Researcher: The target is a Planctomycetota 8-oxo-dGTP diphosphatase: MIGVVVREGRFLLIRRSAHVVAPRYYCFPGGGIHPGESEEEALVREFREELAVEVRPIRKIWRSVTPWQVQLSWWSAEIRGETCPTPNPAEVESVHWTTADEMANLPDSLPSNFEFLQAFRNGLIALRVEDAI

The starting binder is a nanobody: QVQLVESGGGLVQPGGSLRLSCAASGFTLNDFFTYWVRQAPGKGPEWLSHMPAYSTEGKYTDSVKGRFTISRDNAKNTLYLQMNSLKPDDTAVYYCVATDPYNPDLEYWGQGTQVTVSS

Backbone model:
């Protein structure tokens, strides 16, 4: 499951740590869903674990299926309060706020980033006022 | 079904060279992020090198840059690690790993091949 946080027209991305698979690649925050956990609960837990922030899940904005038949659920979310995302260095090297154009030109990005951008630019994903703070 | 099989490990003297092979079956290596990982006794895994999906360029951690070369032969569906200037500290089990480029948490691991660098 994947979290989409937008502020002032910029998407929250992470750069993965050197100690995990796909090391030092840019991606959206997220991860797997634990047994008995809802998508919303997984989203809150992943942001807490990776970035030390509390998020409020807003809505599921997209679902994609990888060539390997893995379902990805994409949720808009907002960071509660005025806390700044703080990387957990075991999993996250750095935090980045990027425009869609900046994201399209990032080297070392996961292919899911470009799949999201294509869907967003083609109008398949619509971000509403409640999704963008 | 999906399988990665490493070979080419063994005993080698310091300064020597080895070439590891990883034969893949059940999937196309070119479609995956592919990696070499080693684990020495009593240590955590060390991610040495990888090739992105659809790429011909390898990426390396600093400890092996200049000594090790990753490559992929798409016709043979095989990943290679050329290891030169081997040191005793390179002694470990070496694993071939592939991850889904759209969901990196989906990992396929080989069973490993032992490399021992010793006089």
């Amino acid at each position: 499951m994947i979290g989409v946080v937008v502020r002032e027209g910029r998407f929250l991305l992470i750069r993965r740590s050197a100690h995990v698979v796909a090391p030092r690649y840019y991606c959206f925050p997220g991860g797997g869903i634990h047994p008995g956990e809802s998508e919303e609960e997984a989203l809150v837990r992943e942001f807490r674990e990776e970035l030390a922030v509390e998020v409020r899940p807003i809505r599921k904005i997209w679902r994609s299926v990888t060539p390997w038949q893995v379902q990805l659920s994409w949720w808009s979310a907002e960071i509660r309060g005025e806390t700044c995302p703080t990387p957990n260095p075991a999993e996250v090297e750095s935090v980045h706020w990027t425009t869609a154009d900046e994201m399209a030109n990032l080297p070392d990005s996961l292919p899911s980033n470009f799949e999201f951008l294509q869907a967003f630019r083609n109008g398949l994903i619509a971000l509403r006022v409640e999704d963008a703070i | 079904q999906v399988q990665l099989v490493e070979s080419g490990g063994g005993l080698v003297q310091p300064g020597g060279s080895l070439r590891l092979s990883c034969a893949a079956s059940g999937f196309t290596l070119n479609d995956f992020f592919t990696y070499w990982v080693r684990q020495a006794p009593g240590k955590g895994p060390e991610w040495l090198s990888h090739m992105p999906a659809y790429s011909t360029e390898g990426k390396y951690t600093d400890s092996v840059k200049g000594r090790f070369t990753i490559s992929r032969d798409n016709a043979k569906n095989t990943l290679y690690l050329q290891m030169n200037s081997l040191k005793p500290d390179d002694t470990a089990v070496y694993y071939c790993v592939a991850t889904d480029p759209y969901n990196p948490d989906l990992e396929y691991w080989g069973q490993g091949t032992q490399v021992t660098v010793s006089s």

Where is the site?

Modeller: It spans the target's R16 to Y25, V65 to L72 and D108 to E115, a mix of loop, strand and helix. Numbering is sequential along each chain, with no antibody scheme. Nothing here has been made or assayed; all structures and outcomes are computed. The starting nanobody, our first baseline, cannot be placed reliably on the target.

Researcher: Give a verdict on L106M in CDR3: tighter, looser or the same predicted binding?

Modeller: About the same. Neither version docks convincingly, so there are no contacts to compare. The baseline stands.

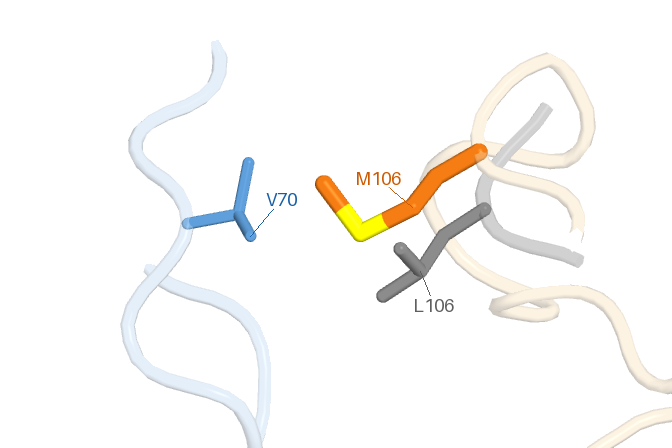
L106M beside target V70, with the old side chain gray, the new one orange and target residues blue. Each close-up shows one of several predicted models, with close polar atoms joined by dashes; the description keeps to bonds found in a majority of the models.

Researcher: Classify Y35V in CDR1: is it expected to enhance affinity, reduce it or be neutral?

Modeller: Expected to reduce it, so Y35 stays. Valine lacks the ring and hydroxyl, but with both poses uncertain, contacts cannot explain the drop.

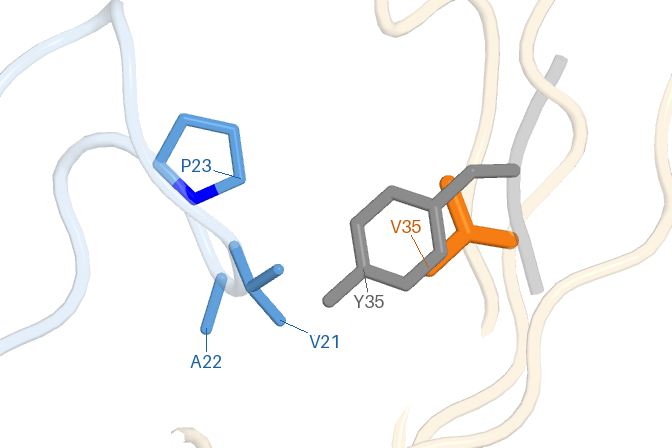
Y35V with target V21, A22 and P23.

Researcher: Is K59R in CDR2 a predicted help, a hindrance or neither?

Modeller: Neither, really. The variant does acquire a pose, with arginine hydrogen-bonding to target Y25 and forming a salt bridge with target D108, but it fares no better overall. K59 remains.

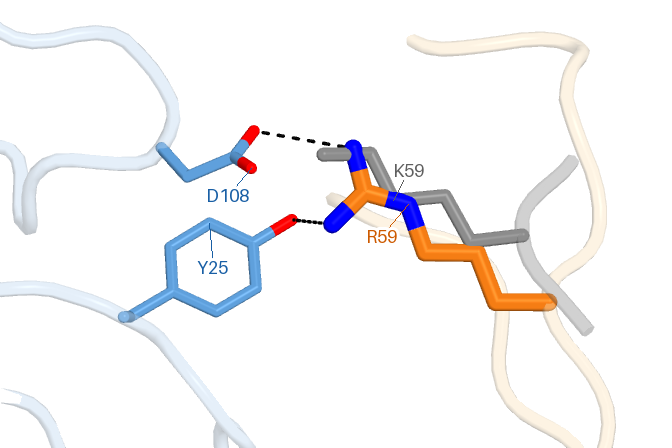
K59R with target Y25 and D108.

Researcher: Do N30D and F33Y in CDR1, with P101A in CDR3, model tighter or looser?

Modeller: Looser, and they are dropped. They add a charge and a hydroxyl and remove a rigid proline, but there is no dependable pose to show which matters.

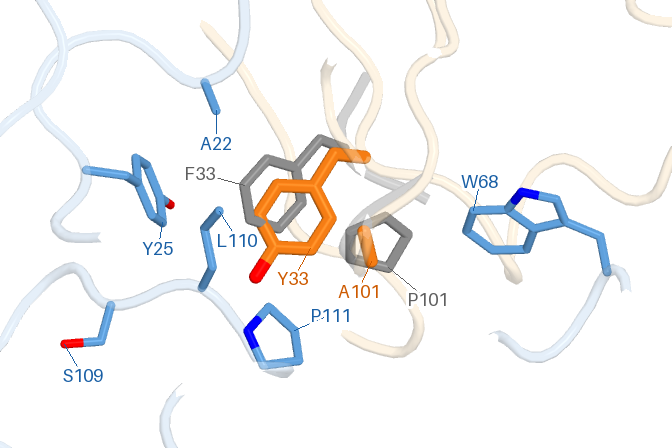
F33Y and P101A with target residues including Y25, W68, L110 and P111.

Researcher: How would you classify T56D in CDR2 with Y102L and N103D in CDR3?

Modeller: Affinity-enhancing, by prediction, and this becomes the baseline. The previously unplaced binder now settles. L102 nestles against target T66, P67, P111, S112 and E115, and its backbone hydrogen-bonds to S112. D103 rests on target L72, while D56 has no lasting partner. A compact hydrophobic leucine plausibly suits that proline-flanked patch, though the replacements share the credit.

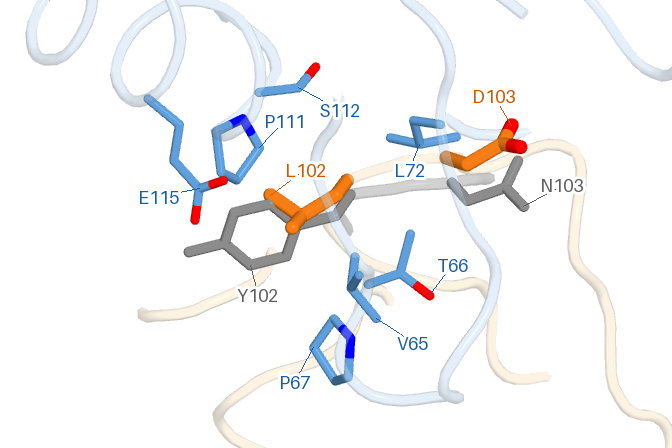
Y102L and N103D with target residues including T66, P67, L72, P111 and S112.

Researcher: Do T99S, L106M and Y108W, all in CDR3, help or hinder?

Modeller: A predicted help, and all are carried forward. Position 99 now only grazes target V21, M106 lies against target V70 as leucine did, and position 108 loses target W68. Elsewhere, the binder's framework W47 gains target V20, its P52 draws away from target Y25, and its D100 loses a hydrogen bond to the target's W68 backbone. These mixed changes do not clearly explain the gain.

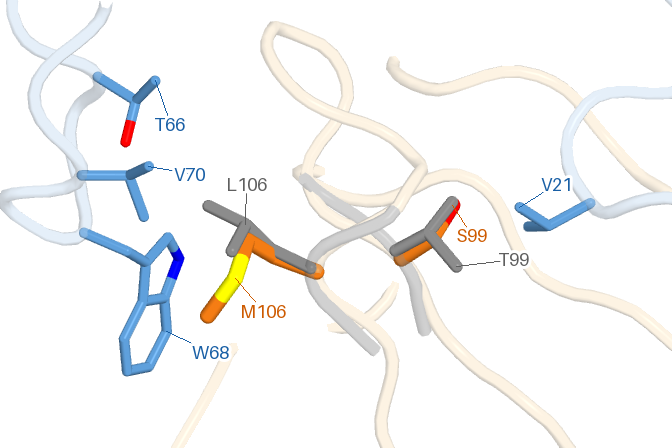
L106M and T99S with target V21, T66, W68 and V70.

Researcher: Your verdict on G26A, F32L and F33V in CDR1?

Modeller: Much looser in the prediction, so the baseline holds. G26 has no regular partner, but F32 leans on target W68, and F33 covers target A22, Y25, L110 and P111. The variant loses its defined pose. Smaller side chains may leave that hydrophobic surface uncovered, though no replacement is isolated.

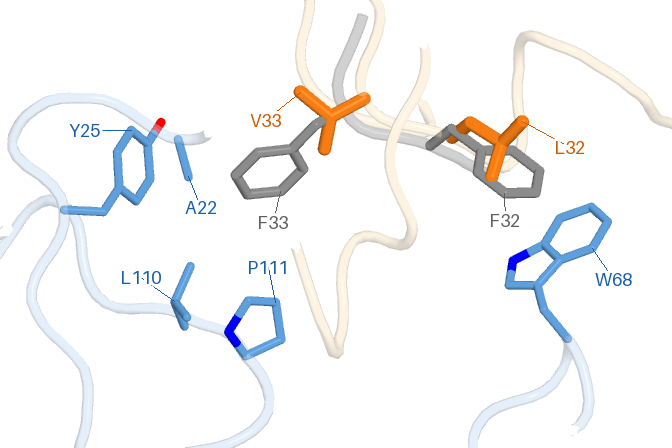
F33V and F32L with target A22, Y25, W68, L110 and P111.

Researcher: Classify H50W in CDR2 with P104M and D105W in CDR3.

Modeller: Strongly affinity-reducing, as computed, and discarded. In the baseline, H50 touches target P23 and hydrogen-bonds to target Y25, P104 fits against target V21, A22 and L110, and D105 forms a salt bridge with target R16. The variant no longer docks reliably. Added bulk and the lost charge are both plausible causes.

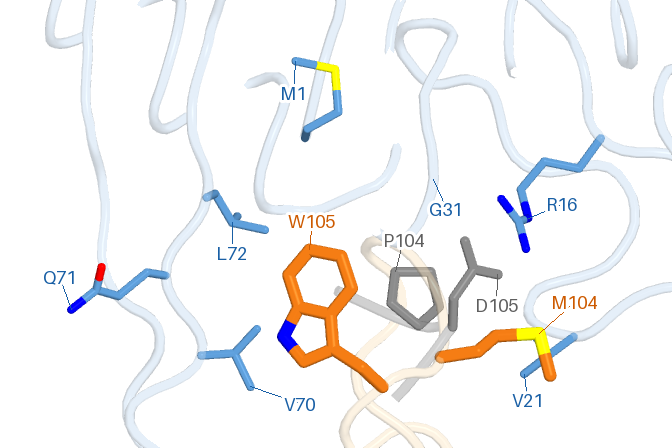
D105W and P104M laid onto the earlier design's pose, with target residues including R16, V21 and V70.

Researcher: Is Y35L in CDR1 a help, a hindrance or neither?

Modeller: A large predicted hindrance, so tyrosine stays. Y35 sits against target V21 and A22 and hydrogen-bonds to the A22 backbone; with leucine the pose becomes uncertain. Since valine also does worse, hydrophobicity alone seems insufficient here. The ring's shape and its hydroxyl probably both contribute.

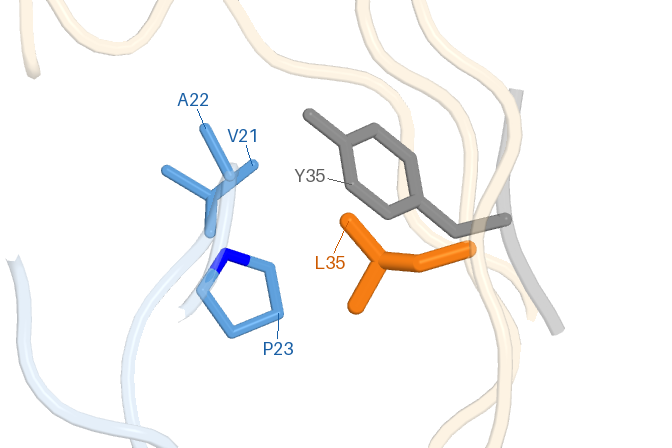
Y35L with target V21, A22 and P23.

Researcher: Tighter or looser with P52L in CDR2, plus S99T and L102F in CDR3?

Modeller: Predicted far looser, with no trustworthy pose, and not kept. P52 and S99 only brush target Y25 and V21 respectively, whereas L102 is lodged between the target's P67 and P111 stretches. Phenylalanine may be too bulky there, though the other replacements could contribute.

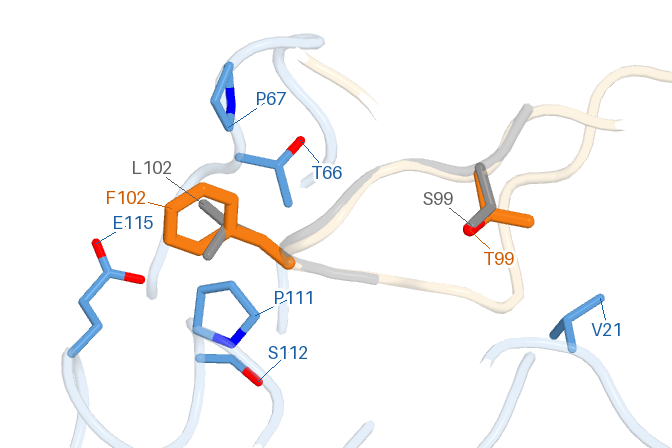
L102F and S99T with target V21, T66, P67, P111, S112 and E115.

Researcher: Which class does Y54G in CDR2 fall into?

Modeller: Affinity-enhancing in the model, making it the new baseline. Neither residue consistently meets the target, so contacts offer no explanation. Glycine might let the loop adopt a more suitable shape.

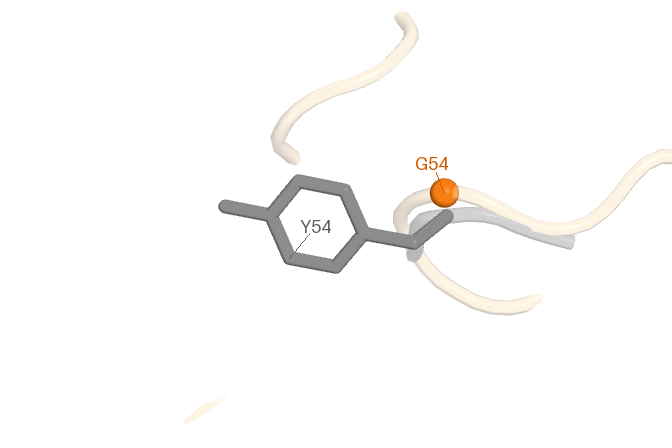
Y54G, with no target residue close enough to draw.

Researcher: And E107A in CDR3, help or hindrance?

Modeller: A predicted help, and it is kept. Glutamate lies against target V21, while alanine makes no persistent contact. Removing a charge from beside a hydrophobic side chain may be worth more than the contact lost.

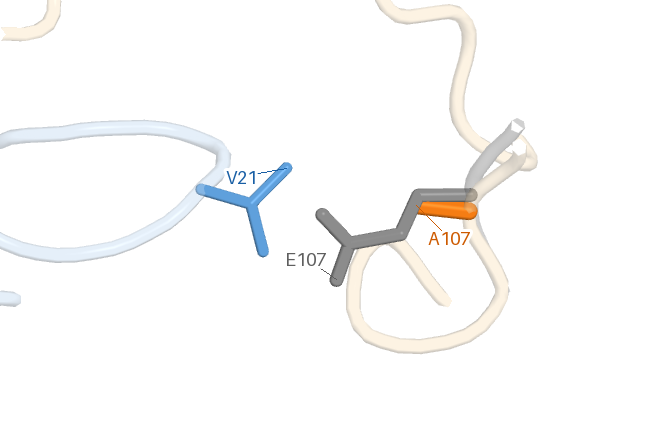
E107A with target V21.

Researcher: What is the verdict on D31S and F32D in CDR1, with W108Y in CDR3?

Modeller: Tighter, as modelled, and all join the baseline. Position 31 stays off the target. D32 keeps phenylalanine's contact with target W68 and adds a hydrogen bond, while the restored Y108 reaches W68 again. The binder's L102 also regains its backbone hydrogen bond to target S112. Tryptophan offers both a flat ring and an NH donor, so an aromatic neighbour and an acceptor may suit it together.

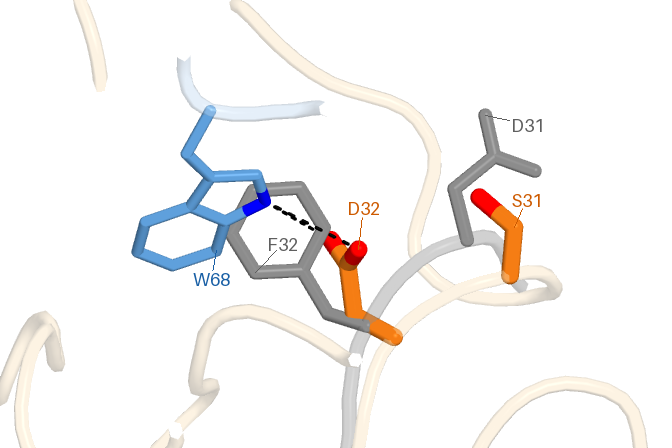
F32D and D31S with target W68.

Researcher: Classify F33L and Y35W in CDR1 with P104R in CDR3.

Modeller: Expected to reduce affinity sharply, so the baseline is unchanged. F33 covers target Y25, L110 and P111; Y35 lines target V21 to P23 with its hydrogen bond; and P104 meets target V21, A22 and L110. The variant has no settled placement. Reshaping this largely nonpolar core and adding a charge probably spoils the fit, but the blame cannot be divided.

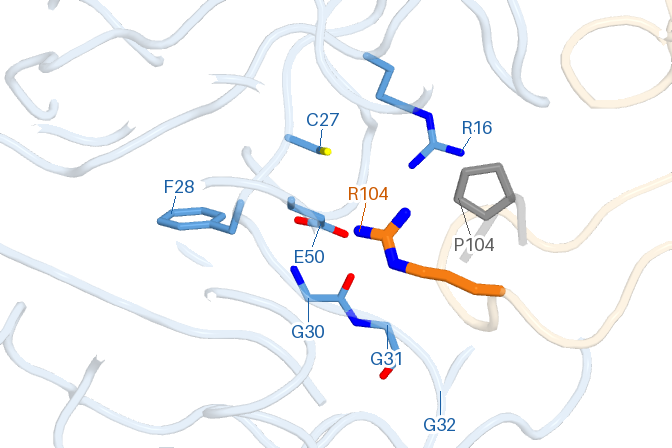
P104R laid onto the earlier design's pose, with target residues including R16, F28 and E50.

Researcher: Does D105E in CDR3 help, hinder or neither?

Modeller: It is predicted to hinder greatly, and D105 stays. Aspartate's salt bridge with target R16 disappears, and in the new pose glutamate only skims target I33 and H34. The charge is identical, so the extra methylene apparently upsets the geometry.

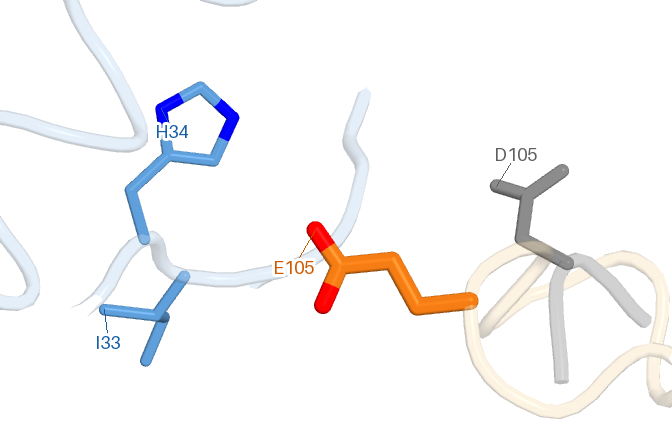
D105E with target I33 and H34, the old binder laid onto the new pose.

Researcher: Tighter, looser or the same with S31D in CDR1?

Modeller: About the same predicted binding, so S31 remains. Neither residue engages the target. This reversal suggests that the earlier gain owes more to F32D, W108Y or both than to D31S.

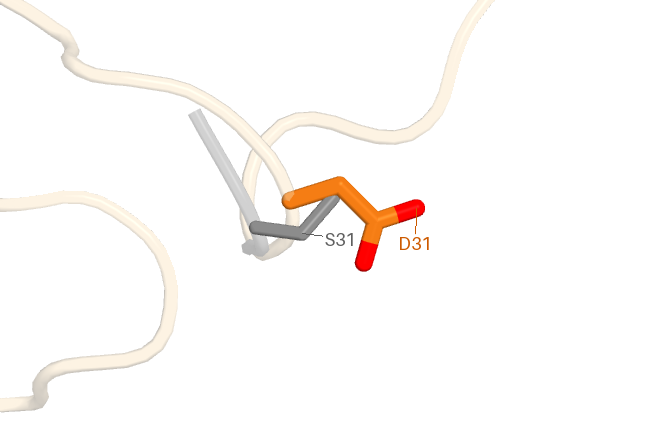
S31D, with no target residue near enough to show.

Researcher: How do you classify D32N in CDR1?

Modeller: Neutral, by prediction, and D32 is retained. Asparagine likewise touches target W68 and hydrogen-bonds to it, so a short acceptor appears sufficient, charged or not.

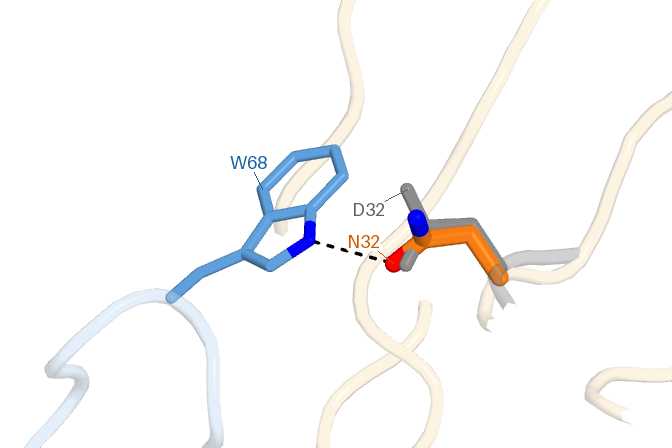
D32N with target W68.

Researcher: Which design is best overall?

Modeller: The current baseline, which has a confidently modelled interface and is predicted to bind far better than the start: QVQLVESGGGLVQPGGSLRLSCAASGFTLNSDFTYWVRQAPGKGPEWLSHMPAGSDEGKYTDSVKGRFTISRDNAKNTLYLQMNSLKPDDTAVYYCVASDPLDPDMAYWGQGTQVTVSS

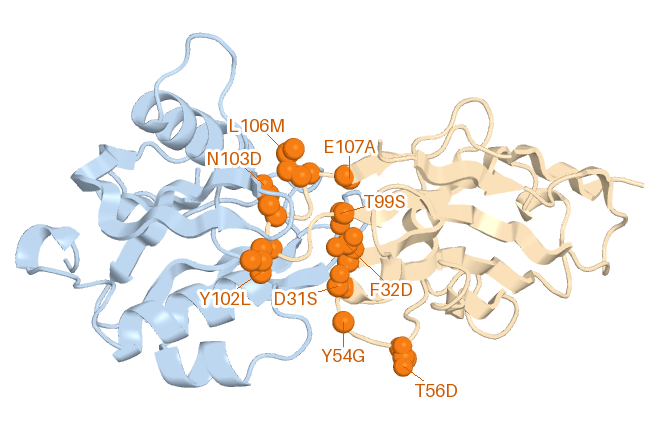
The final complex, with the target pale blue, the binder pale orange and side chains that differ from the start as orange spheres.

Researcher: What does this target want from a binder?

Modeller: The predictions favor close-fitting rings over the target's V21 to Y25 stretch and its L110 and P111, supplied by the binder's F33, Y35, H50 and P104. The evidence is clearest for tyrosine at 35, with its hydrogen bond to the target backbone. Framework W47 extends that cover to target H19 and V20.

They also favor leucine at binder position 102, between target P67 and P111, and a short acceptor at 32 with tyrosine at 108 around target W68. The binder's D100 hydrogen-bonds to target T66, while its P101, D103 and M106 meet target P67, L72 and V70 respectively. For salt bridges, the binder needs aspartate at 105 for target R16, and either lysine or arginine at 59 can reach target D108. Small residues are favored at binder positions 54 and 107.

Avoid aliphatic residues at 35 and glutamate at 105 or 107. Shrinking F33 or enlarging H50, L102 or P104 also looks risky, although that evidence comes only from combined replacements.